The site on the Lentilactobacillus PTS lactose/cellobiose transporter subunit IIA posed a problem of mixed chemistry. Its helices set acidic side chains (Glu50, Glu54, Glu86, Glu87) and the basic Lys57 among nonpolar ones (Leu45, Val53, Ile63, Phe90), so a binder had to cover hydrophobic surface without leaving nearby charges unpaired. All structures and binding outcomes reported here were computed, not measured.

Target sequence: MKDAELNQISMTMLSQAGKAKKNIQEALVVMEQSEADADRVAEYLGNAHEALVEAHKAQNRAIKHSDTLTYSLLFTHAQDTLMNTEEGLFLVQHFIKIINNKLK

Starting antibody Fv: VH: EVQLVESGGGLVKPGGSLKLSCAASGFTFSSYYMSWVRQTPEKRLEWVAMIKQNGDATYYPDSVKGRFTISRDNAKNTLYLQMSSLRSEDTAMYYCARNLGPYSFEYWGQGTLVTVSA VL: DIQMTQSPASQSASLGESVTITCLASQTIYSYLAWYQQKPGKSPQLLIYAAKRLDDGVPSRFSGSGSGTKFSFKISSLQAEDFVSYYCQQSLLYIWTFGGGTKLEIK

Modelled complex:
Amino acid sequence: MKDAELNQISMTMLSQAGKAKKNIQEALVVMEQSEADADRVAEYLGNAHEALVEAHKAQNRAIKHSDTLTYSLLFTHAQDTLMNTEEGLFLVQHFIKIINNKLK
Amino acid sequence: EVQLVESGGGLVKPGGSLKLSCAASGFTFSSYYMSWVRQTPEKRLEWVAMIKQNGDATYYPDSVKGRFTISRDNAKNTLYLQMSSLRSEDTAMYYCARNLGPYSFEYWGQGTLVTVSA
Amino acid sequence: DIQMTQSPASQSASLGESVTITCLASQTIYSYLAWYQQKPGKSPQLLIYAAKRLDDGVPSRFSGSGSGTKFSFKISSLQAEDFVSYYCQQSLLYIWTFGGGTKLEIK
Repeated sequence: MKDAELNQISMTMLSQAGKAKKNIQEALVVMEQSEADADRVAEYLGNAHEALVEAHKAQNRAIKHSDTLTYSLLFTHAQDTLMNTEEGLFLVQHFIKIINNKLK
Repeated sequence: EVQLVESGGGLVKPGGSLKLSCAASGFTFSSYYMSWVRQTPEKRLEWVAMIKQNGDATYYPDSVKGRFTISRDNAKNTLYLQMSSLRSEDTAMYYCARNLGPYSFEYWGQGTLVTVSA
Repeated sequence: DIQMTQSPASQSASLGESVTITCLASQTIYSYLAWYQQKPGKSPQLLIYAAKRLDDGVPSRFSGSGSGTKFSFKISSLQAEDFVSYYCQQSLLYIWTFGGGTKLEIK
């Protein structure tokens, strides 16, 4: 794989992870309101999920043949960012379930 | 190009143990979450284990938790499933699967059959 | 666990017709939904991820829709190779649950 292609894939991964983070933040902002709109929260979290799925699809284009892939700090950073954003969404989803179970 | 080849299935008595292997090739194995998914004789699909890229986290449904252990050897491009305390309801075709992140199973092997019978 | 209720369990149709398969989740799974095709004697293959996104190489006659708890999978203009089995699958919170499956049979 050429370096330009790997850089483009890496930037796509970072862009999608950034979109996911923004949507997670927007969902949390809605939840901070005293009468949070659950449909809006679900929409934002769904958008975050779709962005992370697209980031994983972009990663697949890069890691298909590892013996042709040169080391890239940018790609490594994109992979780490993707995984960290994914964990953030997982935790938010889990806490929403906890909060819903605690409300009567 | 992408290949997942399961092995180690067979006939085993209830309470017995079996270790499945999955040889992976054609992709960067260490960059993917990997799973085992089984299909019962009734054609029902059941996820049984998932392991993250470097093996630092594993996940199981309650039906197999404590009895099955997923592991991987990234140097050998191999995924494993150690099964113990096998029950008749564990009879199934066991598939090795490459995950799309923690979401879907985007590539599946051909499976290895495990039969648990007296 | 989140239960996935897939319907119908079987469906007959003719070449060129359209069919719709439904999956209901017992609680919201947002868009954490995938659809698989399984040909006889073969392993399942991913068709649709994130409820509505076609996997690479999947023909455009396949489509998915829905969010929250109700999801639909549609095949337009059925081809002979489409008369096989289909499964939905949810993936919320690192738990994967499949629907019971739908066998599509030619009339």

Binder residues are marked HC (heavy chain) or LC (light chain), and unmarked residues belong to the target. Numbering is sequential along each chain. Each mutant was built on, and compared with, the current lead, initially the starting Fv.

The first mutant combined HC Thr28 to Ile with HC Gly101 to Phe. The threonine had hydrogen-bonded to the Ile63 backbone, and the glycine had grazed His56. Predicted affinity was lowered. The Fv shifted, bringing HC Ile28 against Gln59 and HC Phe101 against Leu52 and Leu89, while CDR-H1 lost its hold on Ile63. Fitting the new ring may have displaced the binder.

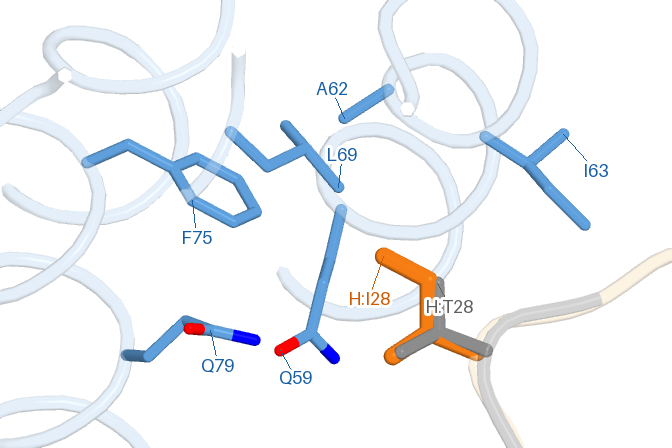
HC Thr28 to Ile near Gln59, Ile63 and Leu69, with the old binder overlaid on the new pose (old side chain gray, new orange, target blue). Each close-up shows one of several predicted models, with close polar atoms joined by dashes; some don't hold up in repeat predictions, and the text doesn't count them.

HC Ser104 to Tyr was paired with LC Ser31 to Thr. The HC serine had no stable contact, and the LC serine only brushed His49 and Glu50. Modelled binding was better than that of the current lead. HC Tyr104 hydrogen-bonded to His49 and lay against it and Val53, and HC Glu106 gained a salt bridge to Lys57. LC Thr31 stayed peripheral, making the tyrosine the likelier contributor. Both substitutions were kept.

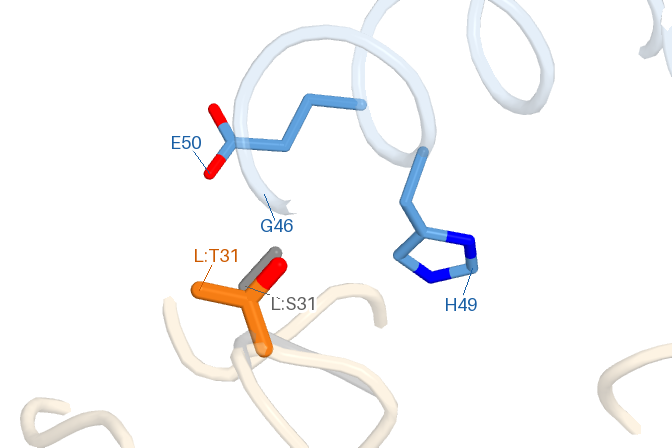
LC Ser31 to Thr beside Gly46, His49 and Glu50.

HC Pro102 to Asp and LC Lys52 to Tyr replaced a proline resting on Glu86 and a lysine ion-paired with Glu50. This mutant was predicted to perform far worse than the current lead. HC Asp102 placed its negative charge beside Glu86, and LC Tyr52 offered Glu50 only a neutral hydrogen bond. Repulsion between the carboxylates was a plausible cause.

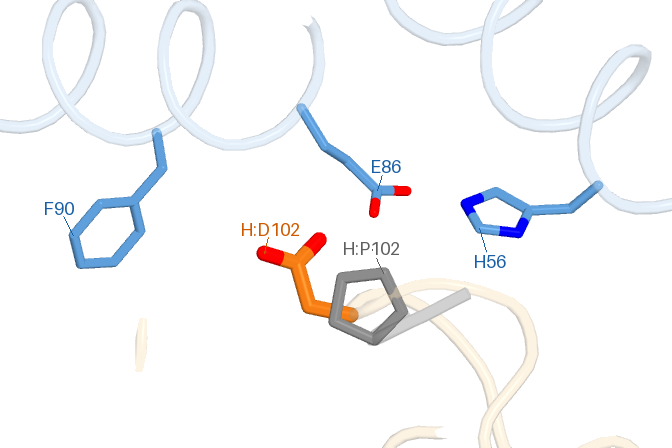
HC Pro102 to Asp with His56, Glu86 and Phe90.

HC Tyr104 to Leu altered the residue contacting His49 and Val53, and LC Lys52 to Arg altered the partner of Glu50. By prediction, the pair left the binder holding the target far less tightly. The arginine preserved the salt bridge, but the leucine reached only Val53, and the link between HC Glu106 and Lys57 disappeared. This suggested that His49 needed the tyrosine's ring and hydroxyl.

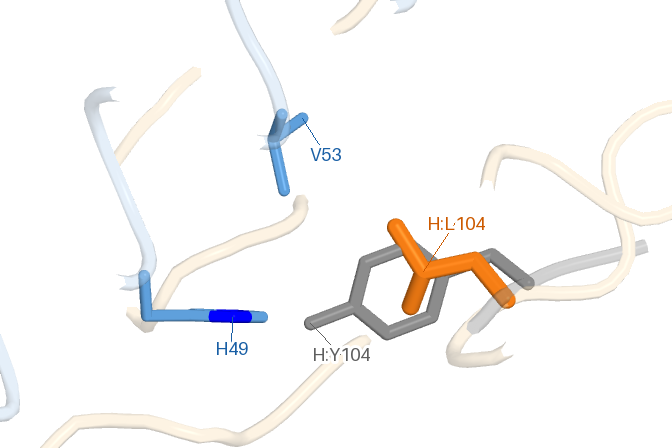
HC Tyr104 to Leu beside His49 and Val53.

In the HC Gly26 to Phe, LC Tyr94 to Arg mutant, the replaced glycine had skirted Ile63 through Ser66, and the tyrosine had lain against Phe90. The computed interaction was strengthened. LC Arg94 retained the Phe90 contact and added a salt bridge to Glu87, although LC Lys52 lost its bridge to Glu50. HC Phe26 merely grazed Asp67, so the arginine, with a nonpolar stem and charged tip, probably mattered more. This mutant became the current lead.

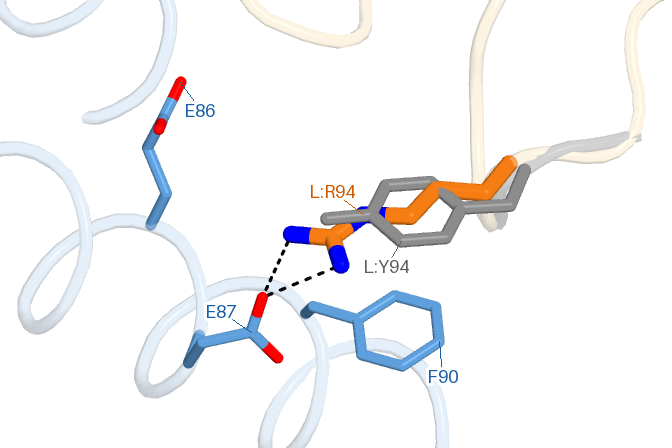
LC Tyr94 to Arg with Glu86, Glu87 and Phe90.

HC Phe26 to Gly, reverting the residue near Asp67, accompanied HC Gly101 to Val, where glycine lightly touched His56 and Glu86. Predicted affinity fell. The valine met Val53 and His56, but HC Tyr32 lost Asn60 and Ile63, and HC Lys52 lost Glu87. Added bulk in CDR-H3 may have disturbed the neighboring loops, though the reversion could also have contributed.

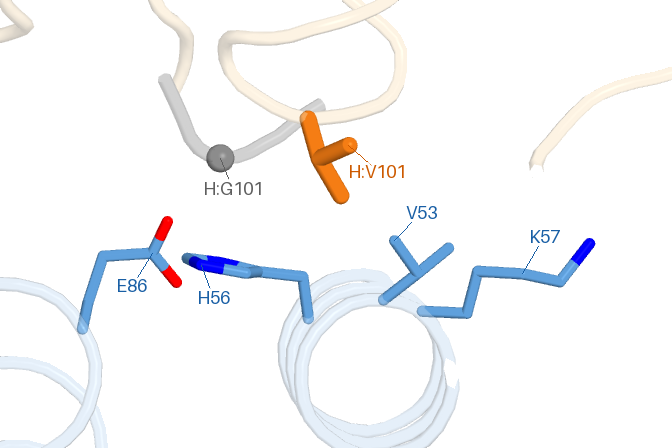
HC Gly101 to Val among Val53, His56, Lys57 and Glu86.

HC Tyr103 to Pro and LC Asp56 to Ser removed a ring lying on His49 and Val53 and a salt bridge to Lys57. Predicted binding was far worse than that of the current lead. The Fv could not be placed reliably, so new contacts could not be assigned. Lost packing, a proline-constrained loop and the missing charge were all possible causes.

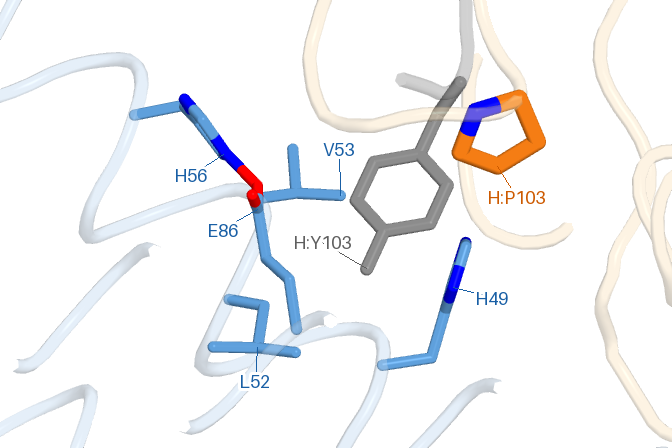
HC Tyr103 to Pro with His49, Val53, His56 and Glu86.

HC Thr28 to Arg was tested with LC Arg53 to Asn. The threonine had rested on Leu69, and the arginine had bridged Glu50 and Glu54. The mutant performed worse in the model. Both new residues made only marginal contact. LC Lys52 regained Glu50, but apparently could not replace an arginine serving both glutamates.

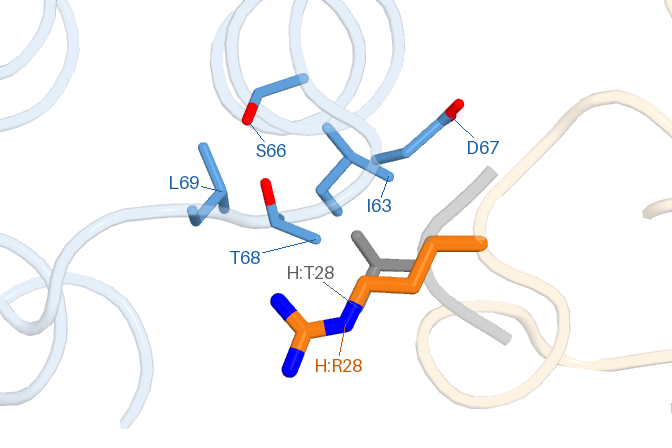
HC Thr28 to Arg near Ile63, Asp67 and Leu69.

HC Pro102 to Tyr changed the residue against Glu86, and LC Tyr30 to Met changed one that covered Ala42 and Leu45 and hydrogen-bonded to Gln93. Together they were expected to leave binding far weaker. The methionine kept Ala42 and Leu45 but not Gln93. HC Tyr102 retained Glu86 and hydrogen-bonded to Glu87, while HC Lys52 lost its bridge there. Since aspartate had also fared poorly, the proline may have been shaping the loop.

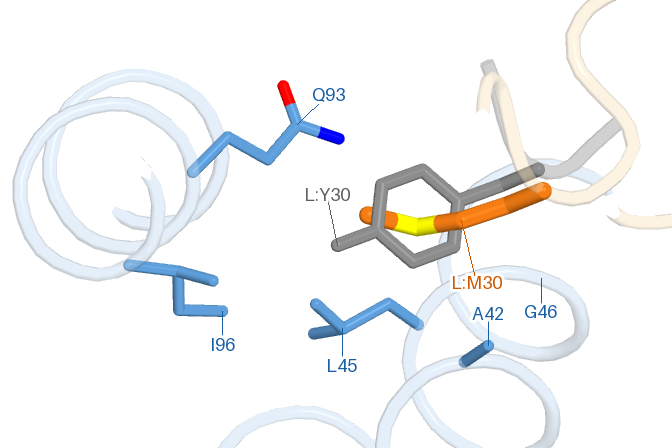
LC Tyr30 to Met beside Ala42, Leu45 and Gln93.

HC Gly101 to Ala and LC Thr31 to Pro replaced residues in slight contact, the former with His56 and Glu86, the latter with Gly46, His49 and Glu50. The predicted interaction was greatly weakened. The alanine pressed on His56 and the proline on Gly46, while HC Tyr104 lost Val53 and LC Tyr30 lost its Gln93 hydrogen bond. Either substitution could have strained its loop.

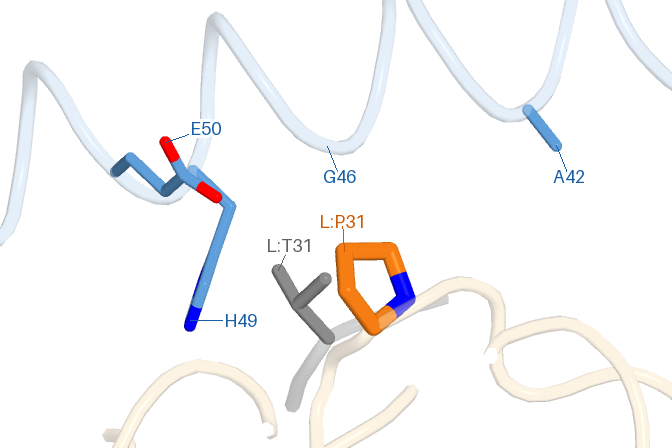
LC Thr31 to Pro near Gly46, His49 and Glu50.

LC Tyr30 to Ile was combined with LC Trp96 to Ile. The tyrosine had engaged Ala42, Leu45 and Gln93, whereas the tryptophan had no persistent target contact. Computed affinity was raised. LC Ile30 touched only Leu45, and LC Ile96 stayed off the target, so local contacts did not explain the gain. Hydrogen bonds appeared elsewhere, from HC Ser31 to Gln59, HC Tyr33 to Glu87 and LC Arg94 to the Glu86 backbone, suggesting a subtle reseating. Both substitutions were carried forward.

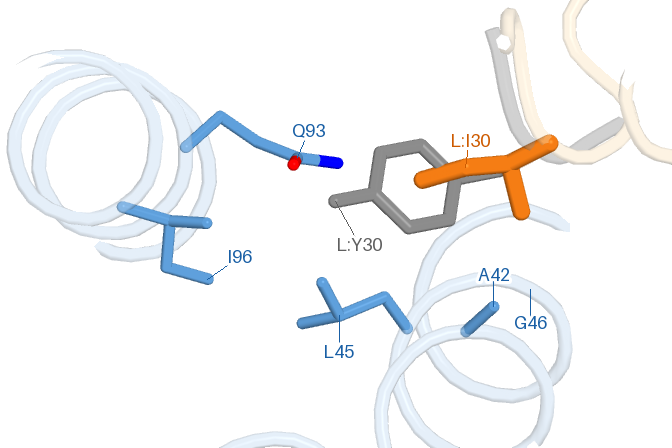
LC Tyr30 to Ile beside Ala42, Leu45 and Gln93.

LC Asp55 to Trp and LC Leu92 to His replaced a salt-bridge partner of Lys57 and a residue grazing Gln93. Modelled binding was about on par with the current lead, which was retained. The tryptophan lay against Lys57, and the histidine remained marginal. HC Glu106 also lost its bridge to Lys57, but ring packing and a new hydrogen bond from LC Tyr49 to that lysine may have compensated.

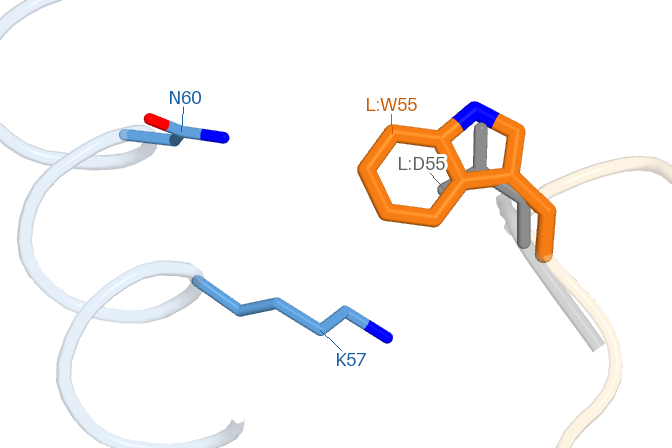
LC Asp55 to Trp with Lys57 and Asn60.

HC Arg98 to Lys and LC Thr31 to Tyr altered residues that just reached Asn60 and the Gly46, His49 and Glu50 patch, respectively. Predicted performance was far worse. The lysine hydrogen-bonded to Asn60 and the tyrosine settled against Gly46, gains that did not account for the decline. Crowding at Gly46 or a lost structural role of the arginine was possible.

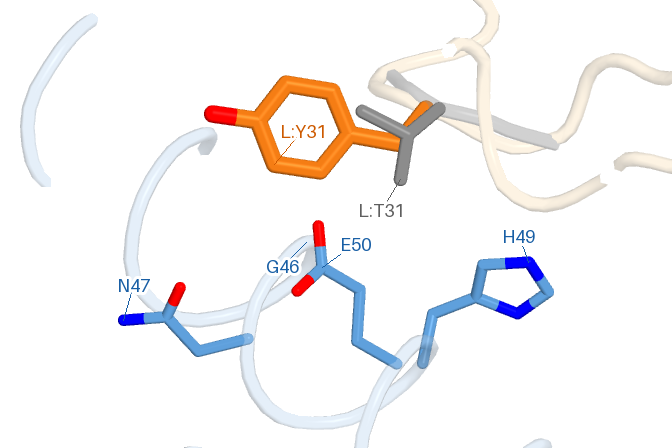
LC Thr31 to Tyr near Gly46, Asn47, His49 and Glu50.

HC Glu106 to Met removed a carboxylate bonded to Lys57 and Asn60, while LC Lys52 to His changed a residue now only near Glu50. The pair was predicted to loosen binding. The histidine hydrogen-bonded to Glu50, but the methionine scarcely reached either former partner, and HC Ser31 lost its bonds to Gln59 and Gln79. Loss of the polar anchor was the likelier cause.

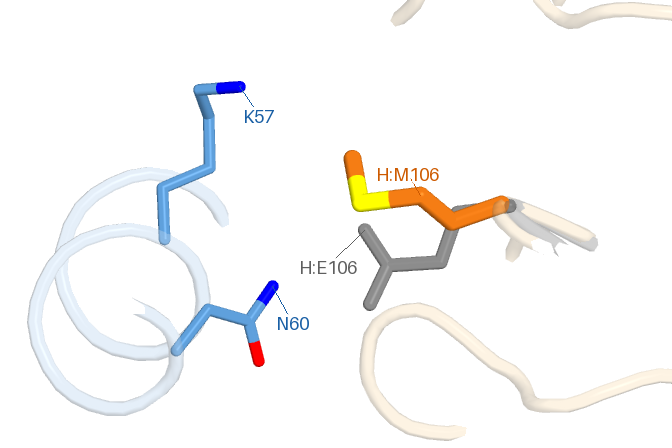
HC Glu106 to Met beside Lys57 and Asn60.

HC Gln53 to Asp and LC Ile30 to Tyr replaced residues resting on Met83 and Leu45, respectively. The modelled interaction was weakened. The tyrosine recovered Ala42 and Gln93, but the shorter, charged aspartate largely left Met83, and the hydrogen bonds from HC Ser31 and HC Tyr33 were lost. Either substitution may have undone the earlier reseating.

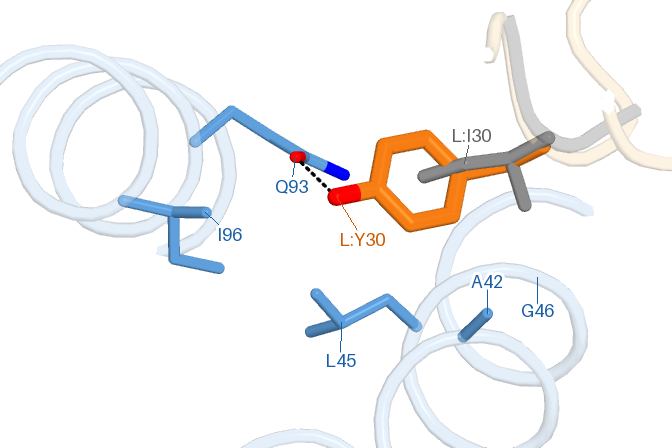
LC Ile30 to Tyr beside Ala42, Leu45 and Gln93.

The best design carried HC Gly26 to Phe, HC Ser104 to Tyr, LC Tyr30 to Ile, LC Ser31 to Thr, LC Tyr94 to Arg and LC Trp96 to Ile. It was predicted to bind far better than the starting Fv, with a confidently modelled interface.

Final sequence: VH: EVQLVESGGGLVKPGGSLKLSCAASFFTFSSYYMSWVRQTPEKRLEWVAMIKQNGDATYYPDSVKGRFTISRDNAKNTLYLQMSSLRSEDTAMYYCARNLGPYYFEYWGQGTLVTVSA VL: DIQMTQSPASQSASLGESVTITCLASQTIITYLAWYQQKPGKSPQLLIYAAKRLDDGVPSRFSGSGSGTKFSFKISSLQAEDFVSYYCQQSLLRIITFGGGTKLEIK

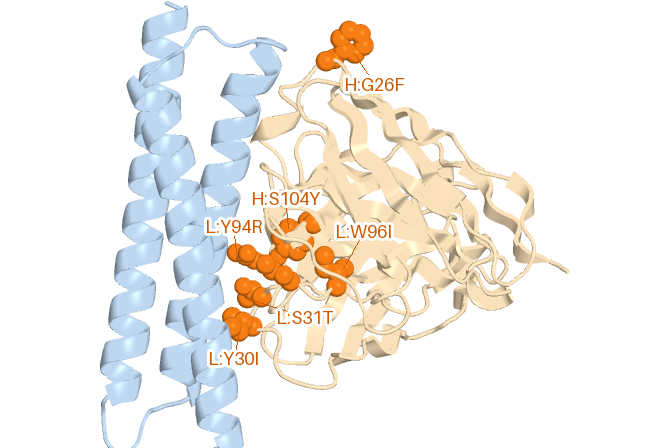
The final complex, with the target pale blue, the binder pale orange and side chains differing from the start as orange spheres.

Substitutions were always paired, so individual preferences remained inferences. The predictions favored tyrosines at HC 103 and 104 over the His49 and Val53 surface, HC Leu100 against Val53, His56 and Lys57, and a compact hydrophobe at LC 30 against Leu45. Around these they favored complementary charges: LC Arg94 and HC Lys52 at Glu87, LC Arg53 at Glu50 and Glu54, and HC Glu106 and LC Asp56 at Lys57, with LC 55 tolerating either an acid or an aromatic ring. They disfavored a carboxylate facing Glu86, replacement of HC Gly101 or HC Pro102, proline at HC 103, and proline or a large ring at LC 31, even where such changes added contacts.